User: The target is translation initiation factor IF-2 subunit alpha from the DPANN group: MQGMLLKKSGYPEENEIVLCTVTAVKYTSVFVKVNFYDKSGMIHISEISPGRIRNIRDYVKEGKVIVCKVLSVNKEKGHIDLSLRRVNETQRRAKMEEVRQEQKAQKIVEFVAEKLKMTARELYDKLSEKILEEYDSLYNCFSDVVAGEVTLKELGVDPMIADEITDVVMQRVKLPEVELKGEFKLSTYDPDGVGIIKEALAQATKINKDAKITYVGGGRYDVVLYSQDYKSAEKMLEKMSTAVIDFMESKGGQASFQKIESK

The starting minibinder is: MTAREAYDQLSPEDKDHFVHMLEAGIDPEYYVSSLEKMAKKNPDNEELKRFTAGFKKVVSAAKKSGNPEEFYEEIKKEYRESQ

This is the structural model for those sequences.
């Protein structure tokens, strides 16, 4: 990933999933740069693919960016032994997503650096000096800023820089969605009970058409919705529950609602 | 046999490989040990045996010289100047 400003000190941990750039492909080994650590590493041919390899160049090429697992680190001699074949697709995708997220964080830094008439490298280094003491990436810190868990000023970032970065972060970084769940218990003795219950549940979907309602047996109905703002979602869930309960009671039925807490 | 003599017996491709190993910071004794393990697991691979023996001769001779680091720096410098 050329152009990334991320720098990590020291050596990666054993079993860590790392991004590597192939620097040389030789008879029995692939030599790499371990990206972000500024360290060299090696992949033996036996760690390229689970099967027999007739031509190592069918799997890797100089300049190719690959995701590897750290097999061992010898800090005294500076060895990093790596494996390509021991990285599963889930691990590879997760690492690539981490890199994409940090690229987004870097674009924010580049934008603010231009506004402040600084180089991107200069601003990135000032931020990372403070942020990486507490966080493993700028993007993770920016997510906590959006969530209200931390401020850049609390981390010791210069107040003017902190204000400018925060303004852009609040506009461009989205929190992961949270899942809110609840359960309705609905019953009625009315001959048209199925129709009454369907209309009651329609009151909830009128309020939030993206809510998912599933019958789970015994007069119970699970409600699931997703939101980036937990407080707003709770308020909406309360509004939905009230509408369903009021409708059921207006038709002579029984209704209750219970919010299901997530771990 | 001297480390220089053993190194000079390597093919151009094997010399290139040896220097890349050194430039990557890999300990030559460690590397030879790993090649020997691979060769034992693949006893029918005559090319791997030849390759491993060649690297072992260089590393063993350099160790016997009492100053392997000086020799390794010398061949790295020569390689860079030839490129």
């Amino acid at each position: 990933m050329q152009g990334m400003l991320l720098k990590k000190s020291g050596y990666p941990e054993e079993n860590e999933i790392v991004l590597c750039t192939v620097t040389a492909v030789k008879y029995t080994s692939v030599f790499v740069k371990v990206n972000f650590y500024d360290k060299s590493g090696m992949i033996h041919i036996s760690e390229i693919s689970p099967g027999r390899i007739r031509n190592i160049r069918d799997y890797v090429k100089e300049g190719k960016v690959i995701v590897c697992k750290v097999l061992s680190v010898n800090k005294e001699k500076g060895h990093i032994d790596l494996s390509l074949r021991r990285v599963n697709e889930t691990q590879r995708r997760a690492k690539m997503e981490e890199v994409r997220q940090e690229q987004k964080a870097q674009k924010i830094v580049e934008f603010v650096a231009e506004k402040l008439k600084m180089t991107a490298r200069e601003l990135y280094d000032k931020l990372s000096e403070k942020i990486l003491e507490e966080y493993d990436s700028l993007y993770n810190c920016f997510s906590d800023v959006v969530a209200g868990e931390v401020t850049l000023k609390e981390l010791g970032v210069d107040p003017m820089i902190a204000d400018e970065i925060t303004d852009v972060v609040m506009q461009r970084v989205k929190l992961p969605e949270v899942e809110l769940k609840g359960e309705f218990k609905l019953s009625t003795y009315d001959p048209d009970g199925v129709g009454i219950i369907k209309e009651a549940l329609a009151q909830a979907t009128k309020i939030n058409k993206d809510a998912k309602i599933t019958y789970v047996g015994g007069g119970r109905y699970d409600v699931v919705l997703y939101s980036q703002d937990y407080k707003s979602a709770e308020k909406m869930l309360e509004k939905m529950s009230t509408a369903v309960i009021d409708f059921m009671e207006s038709k002579g039925g029984q209704a209750s609602f219970q919010k299901i807490e997530s771990k | 046999m001297t480390a220089r003599e053993a190194y000079d017996q390597l093919s151009p491709e094997d010399k290139d490989h040896f220097v890349h190993m050194l430039e990557a910071g890999i300990d030559p004794e460690y590397y030879v040990s790993s090649l020997e393990k691979m060769a034992k697991k693949n006893p029918d691979n005559e090319e791997l045996k030849r390759f491993t023996a060649g690297f072992k001769k260089v590393v063993s001779a350099a160790k016997k010289s009492g100053n392997p680091e000086e020799f390794y720096e010398e061949i790295k410098k020569e390689y860079r100047e030839s490129q």

Where do they meet?

Reply: Binder helices 2, 3 and 4 cover a patch of target strands and loops. The target offers Tyr27, Phe31 and Met42 for packing, alongside polar Lys26, Thr28, His44 and Asp81. All structures and effects here are computed by prediction, not measured.

User: What happens with binder Met38 to His and Glu47 to Ile?

Reply: Met38, in helix 3, touches target Thr28, His44 and Ile45, while Glu47, in helix 4, meets target Tyr27. The pair is predicted to destabilize the complex. No reliable pose emerges to explain why, and the starting design remains the current lead.

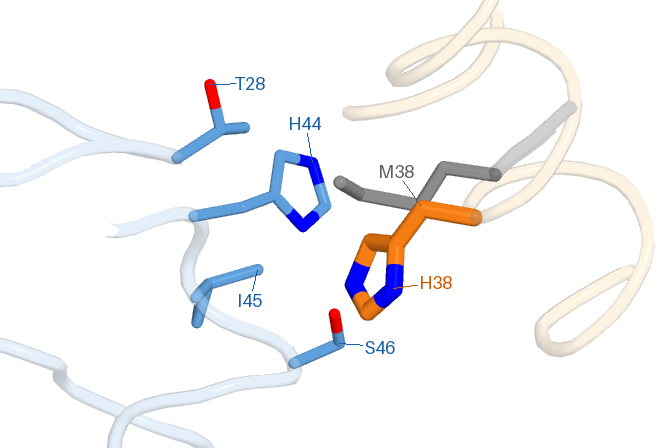
Met38 to His near target Thr28, His44 and Ile45, with the old side chain gray, the new one orange and target residues blue. In every panel, a dashed line is a polar contact in that particular model; the discussion ignores those that don't recur across predictions.

User: And Asp27 to Asn with Asn45 to Gln?

Reply: Both sit in binder loops. Asp27 forms a salt bridge with target Lys77 and a backbone hydrogen bond with His79; Asn45 grazes target Tyr27. This variant is predicted to destabilize the complex greatly and is dropped. Its placement is uncertain, though losing the charge pair may contribute.

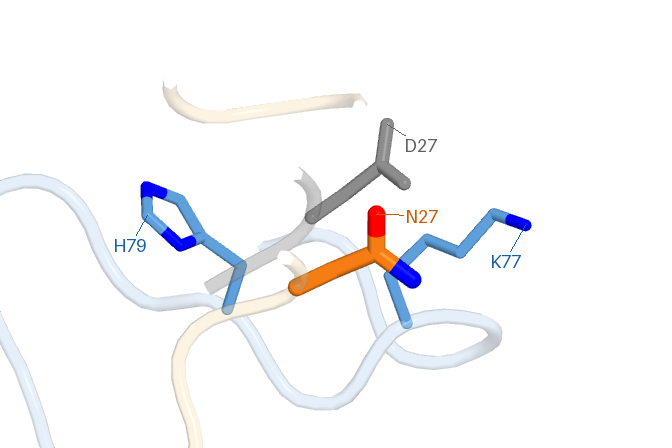
Asp27 to Asn beside target Lys77 and His79.

User: What about Tyr31 to Trp alone?

Reply: From helix 3, Tyr31 hydrogen-bonds to target Thr28 and Ser29 and rests against Met42. Strong destabilization is predicted, with no dependable pose, so tyrosine stays. Tryptophan lacks the hydroxyl and is probably too bulky here.

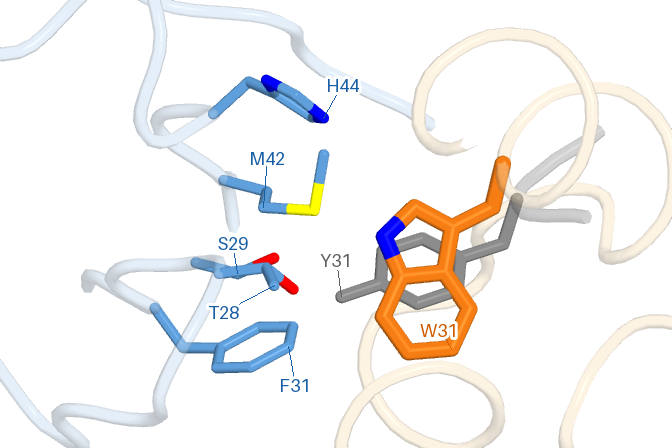
Tyr31 to Trp among target Thr28, Ser29 and Met42.

User: How does Phe51 to Leu fare?

Reply: Phe51, in helix 4, lies against target Tyr27 and Thr28. The replacement is predicted to stabilize the complex, giving a new current lead. Leu51 touches only Tyr27, and the contacts of binder Met38 with target Ile45 and binder Leu48 with Tyr27 disappear. These losses don't explain the gain; perhaps a smaller side chain fits this target loop more easily.

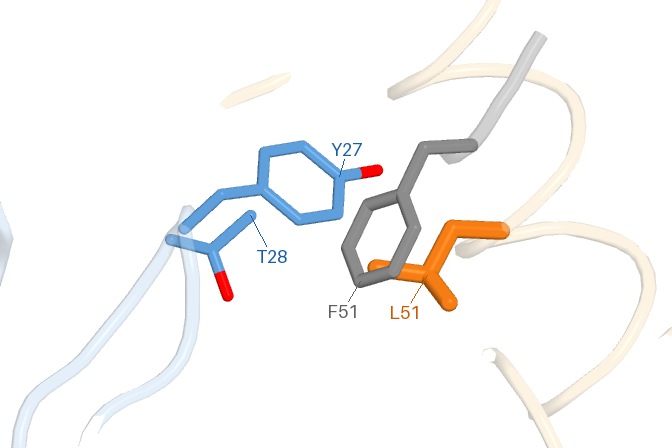
Phe51 to Leu beside target Tyr27 and Thr28.

User: What about His17 to Asn with Leu35 to Met?

Reply: His17, in helix 2, contacts target Lys26 and Phe31, and Leu35, in helix 3, contacts target Thr28. Together the replacements are predicted to destabilize the complex severely, and neither is kept. Without a trustworthy pose, disrupted packing is only a guess.

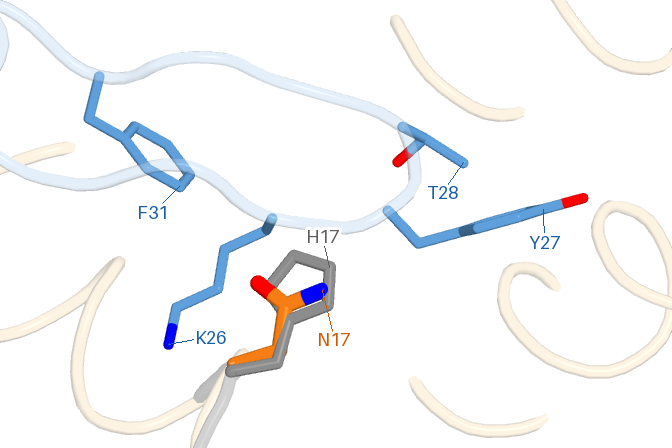
His17 to Asn near target Lys26 and Phe31.

User: And Tyr30 to Phe with Leu51 to Arg?

Reply: Tyr30, in helix 3, hydrogen-bonds to target Asp81 and touches Met42 and His79; Leu51 meets target Tyr27. The prediction is a far less stable complex with no settled arrangement, so the current lead stands. Removing the hydroxyl, putting charge at a hydrophobic contact, or both could be responsible.

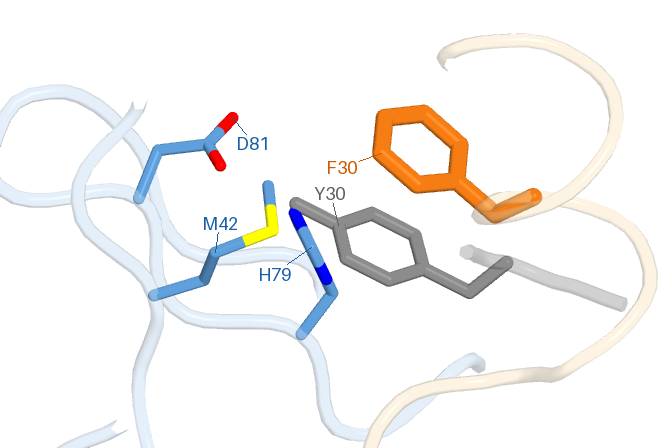
Tyr30 to Phe near target Met42, His79 and Asp81.

User: What do Ser34 to Tyr and Glu47 to Arg do?

Reply: Ser34, in helix 3, only brushes target Met42, and Glu47 leans on target Tyr27. This variant is predicted to stabilize the complex and becomes the current lead. Tyr34 fits against target Thr28, Met42 and His44 and hydrogen-bonds to the backbones of Thr28 and Ile45. Arg47 still meets Tyr27 and adds a backbone hydrogen bond with it. Binder His17 and Tyr30 gain hydrogen bonds to target Thr28 and His44, respectively. Tyrosine plausibly fills space that serine leaves empty, although neither replacement is tested alone.

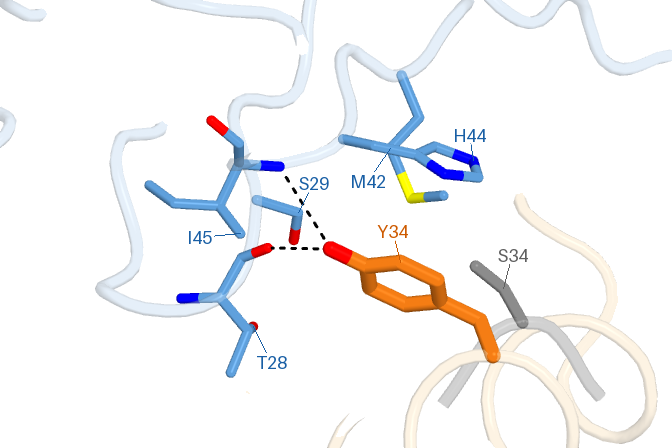
Ser34 to Tyr among target Thr28, Met42, His44 and Ile45.

User: How about Met21 to Ser?

Reply: Met21, in helix 2, touches target Phe31. Predicted stability is essentially unchanged, and the current lead keeps methionine. Serine still reaches Phe31, suggesting that a long side chain is optional here.

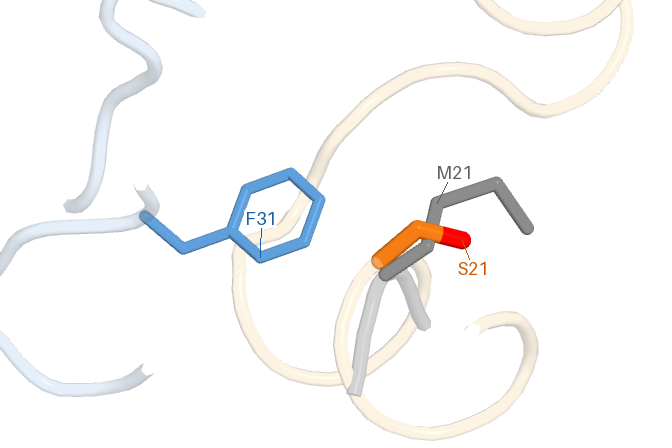
Met21 to Ser beside target Phe31.

User: And His20 to Lys with Glu46 to Pro?

Reply: His20, in helix 2, contacts target Ala24, Lys26 and Phe31; Glu46, in helix 4, has no consistent target partner. The pair is predicted to leave stability about the same and is not adopted. Lys20 retains the Ala24 and Lys26 contacts despite the latter's like charge, and Pro46 stays out of steady contact. Binder His17 picks up target Phe31, which may compensate.

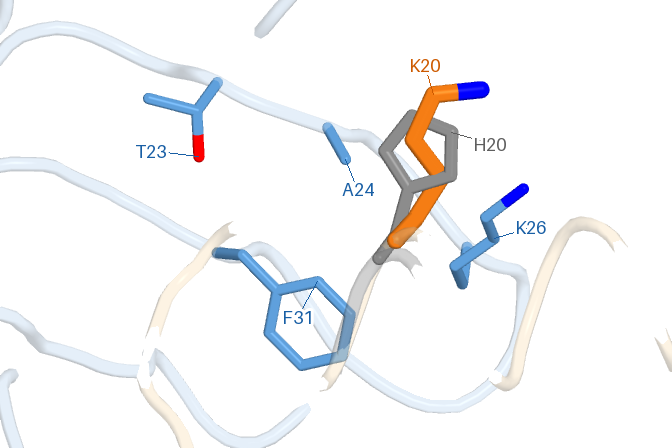
His20 to Lys near target Ala24, Lys26 and Phe31.

User: What about binder Ala24 to Gln with Asp27 to Asn?

Reply: Binder Ala24, in helix 2, touches target Phe31 and has a backbone hydrogen bond with Ser40; Asp27 rests on target Lys77. This variant is predicted to destabilize the complex and is set aside. Gln24 adds a hydrogen bond to target Thr23, but Asn27 hardly reaches Lys77. Both variants containing Asn27 fare poorly, hinting that the negative charge matters, though neither isolates it.

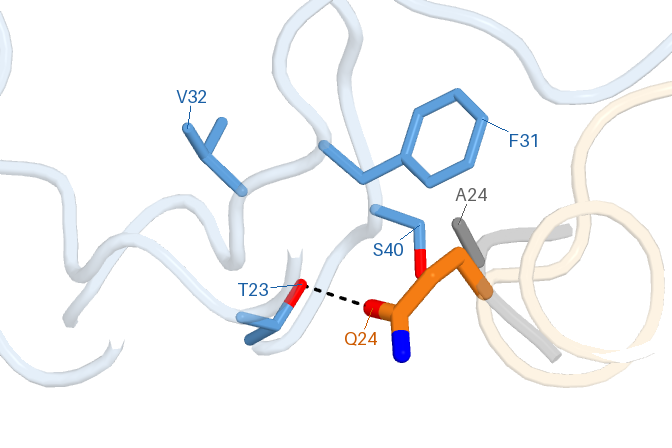
Binder Ala24 to Gln near target Thr23, Phe31 and Ser40.

User: What does Tyr30 to Lys do?

Reply: Tyr30 now hydrogen-bonds to target His44 and Asp81 while lying against Met42 and His79. Lysine is predicted to destabilize the complex greatly, so tyrosine stays. Lys30 holds no lasting target contact, even with acidic Asp81. The site seems to favor a rigid ring that positions a hydroxyl.

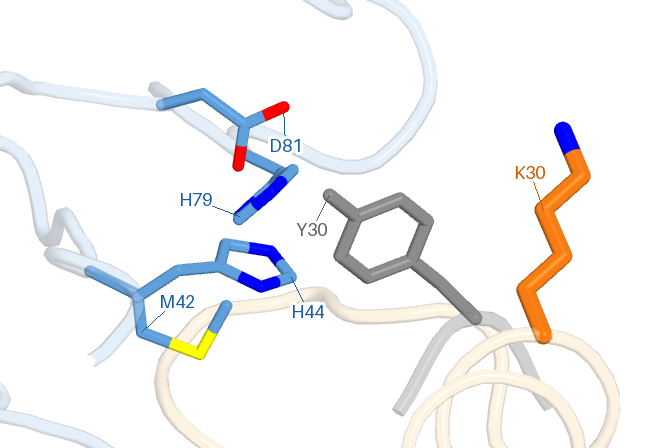
Tyr30 to Lys among target Met42, His44, His79 and Asp81.

User: And binder Asp16 to Glu with Ala24 to Phe?

Reply: Asp16, in helix 2, forms a salt bridge with target Lys26, and binder Ala24 meets target Phe31 and Ser40. The combination is predicted to stabilize the complex and becomes the current lead. Phe24 keeps alanine's contacts and extends over target Thr23 and Ala24. Glu16 only skims Lys26, which now hydrogen-bonds to binder His20, while binder His17 leaves target Thr28. Broader packing may help, but either replacement could account for the gain.

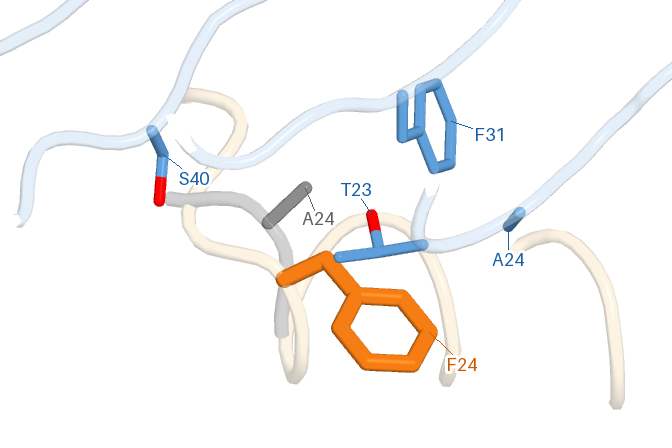
Binder Ala24 to Phe near target Thr23, Ala24, Phe31 and Ser40.

User: What happens with Phe24 to Ala and Met38 to Leu?

Reply: Phe24 covers target Thr23, Ala24 and Phe31, and Met38 touches target Thr28. Little change in stability is predicted, so the current lead holds. Alanine gives up the extra packing, but Leu38 adds target Ile45 and binder Glu16 forms a salt bridge with target Lys26. These shifts may cancel, or Phe24 may contribute little.

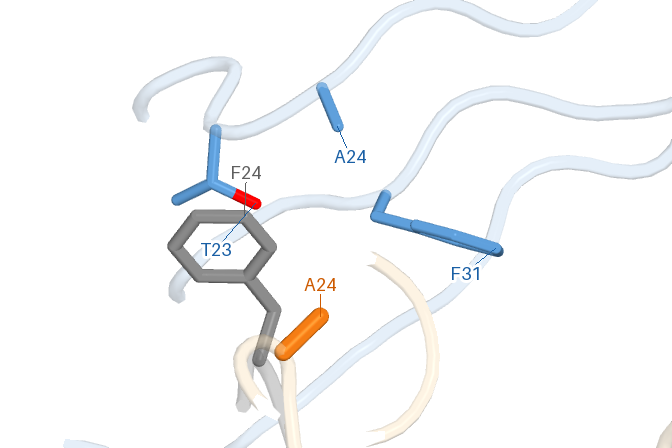
Phe24 to Ala near target Thr23, Ala24 and Phe31.

User: How about Met21 to Phe with Ile26 to Val?

Reply: Both touch target Phe31, and Ile26, in a binder loop, also reaches target Met42. The pair is predicted to destabilize the complex and is not kept. Both new residues meet Phe31, but binder Val26 and Tyr30 lose Met42. Looser packing around that methionine is a possible cause.

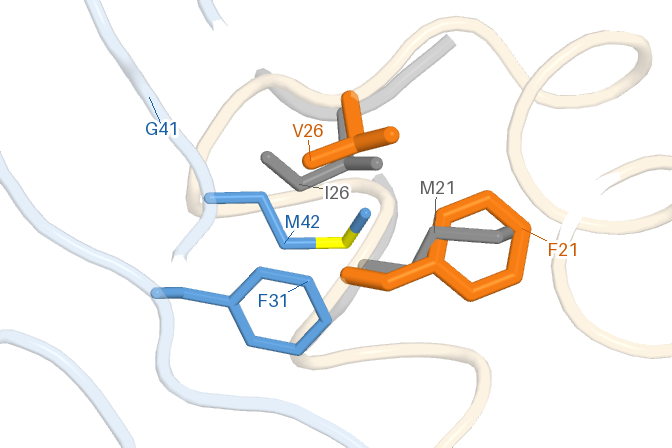
Ile26 to Val and Met21 to Phe near target Phe31, Gly41 and Met42.

User: Which design is best overall?

Reply: The one carrying Asp16 to Glu, Ala24 to Phe, Ser34 to Tyr, Glu47 to Arg and Phe51 to Leu. Its interface is confidently modelled, and its complex is predicted to be far more stable than the starting one.

Its sequence is: MTAREAYDQLSPEDKEHFVHMLEFGIDPEYYVSYLEKMAKKNPDNERLKRLTAGFKKVVSAAKKSGNPEEFYEEIKKEYRESQ

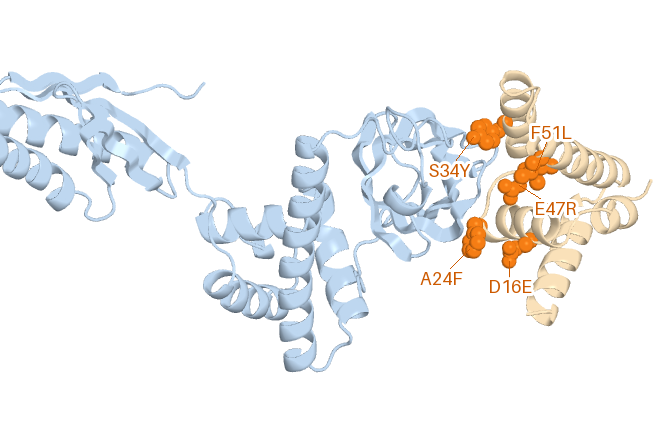
The final complex, with the target pale blue, the binder pale orange and side chains that differ from the start as orange spheres.

User: What does this target want from a binder?

Reply: The predictions favor tyrosines at binder positions 30, 31 and 34, combining ring packing around target Met42 with hydrogen bonds to Thr28, Ser29, His44, Ile45 and Asp81. Nearby, binder Met21, Phe24 and Ile26 cover target Phe31, though positions 21 and 24 appear to accept smaller residues. Against target Tyr27, they favor leucine over phenylalanine at binder position 51, while Arg47 is supported only together with Tyr34.

They argue against tryptophan at binder position 31 and lysine at 30. More tentatively, since the evidence comes from paired replacements, they favor keeping binder Asp27 charged, position 51 uncharged, and His17, Ile26 and Leu35 intact.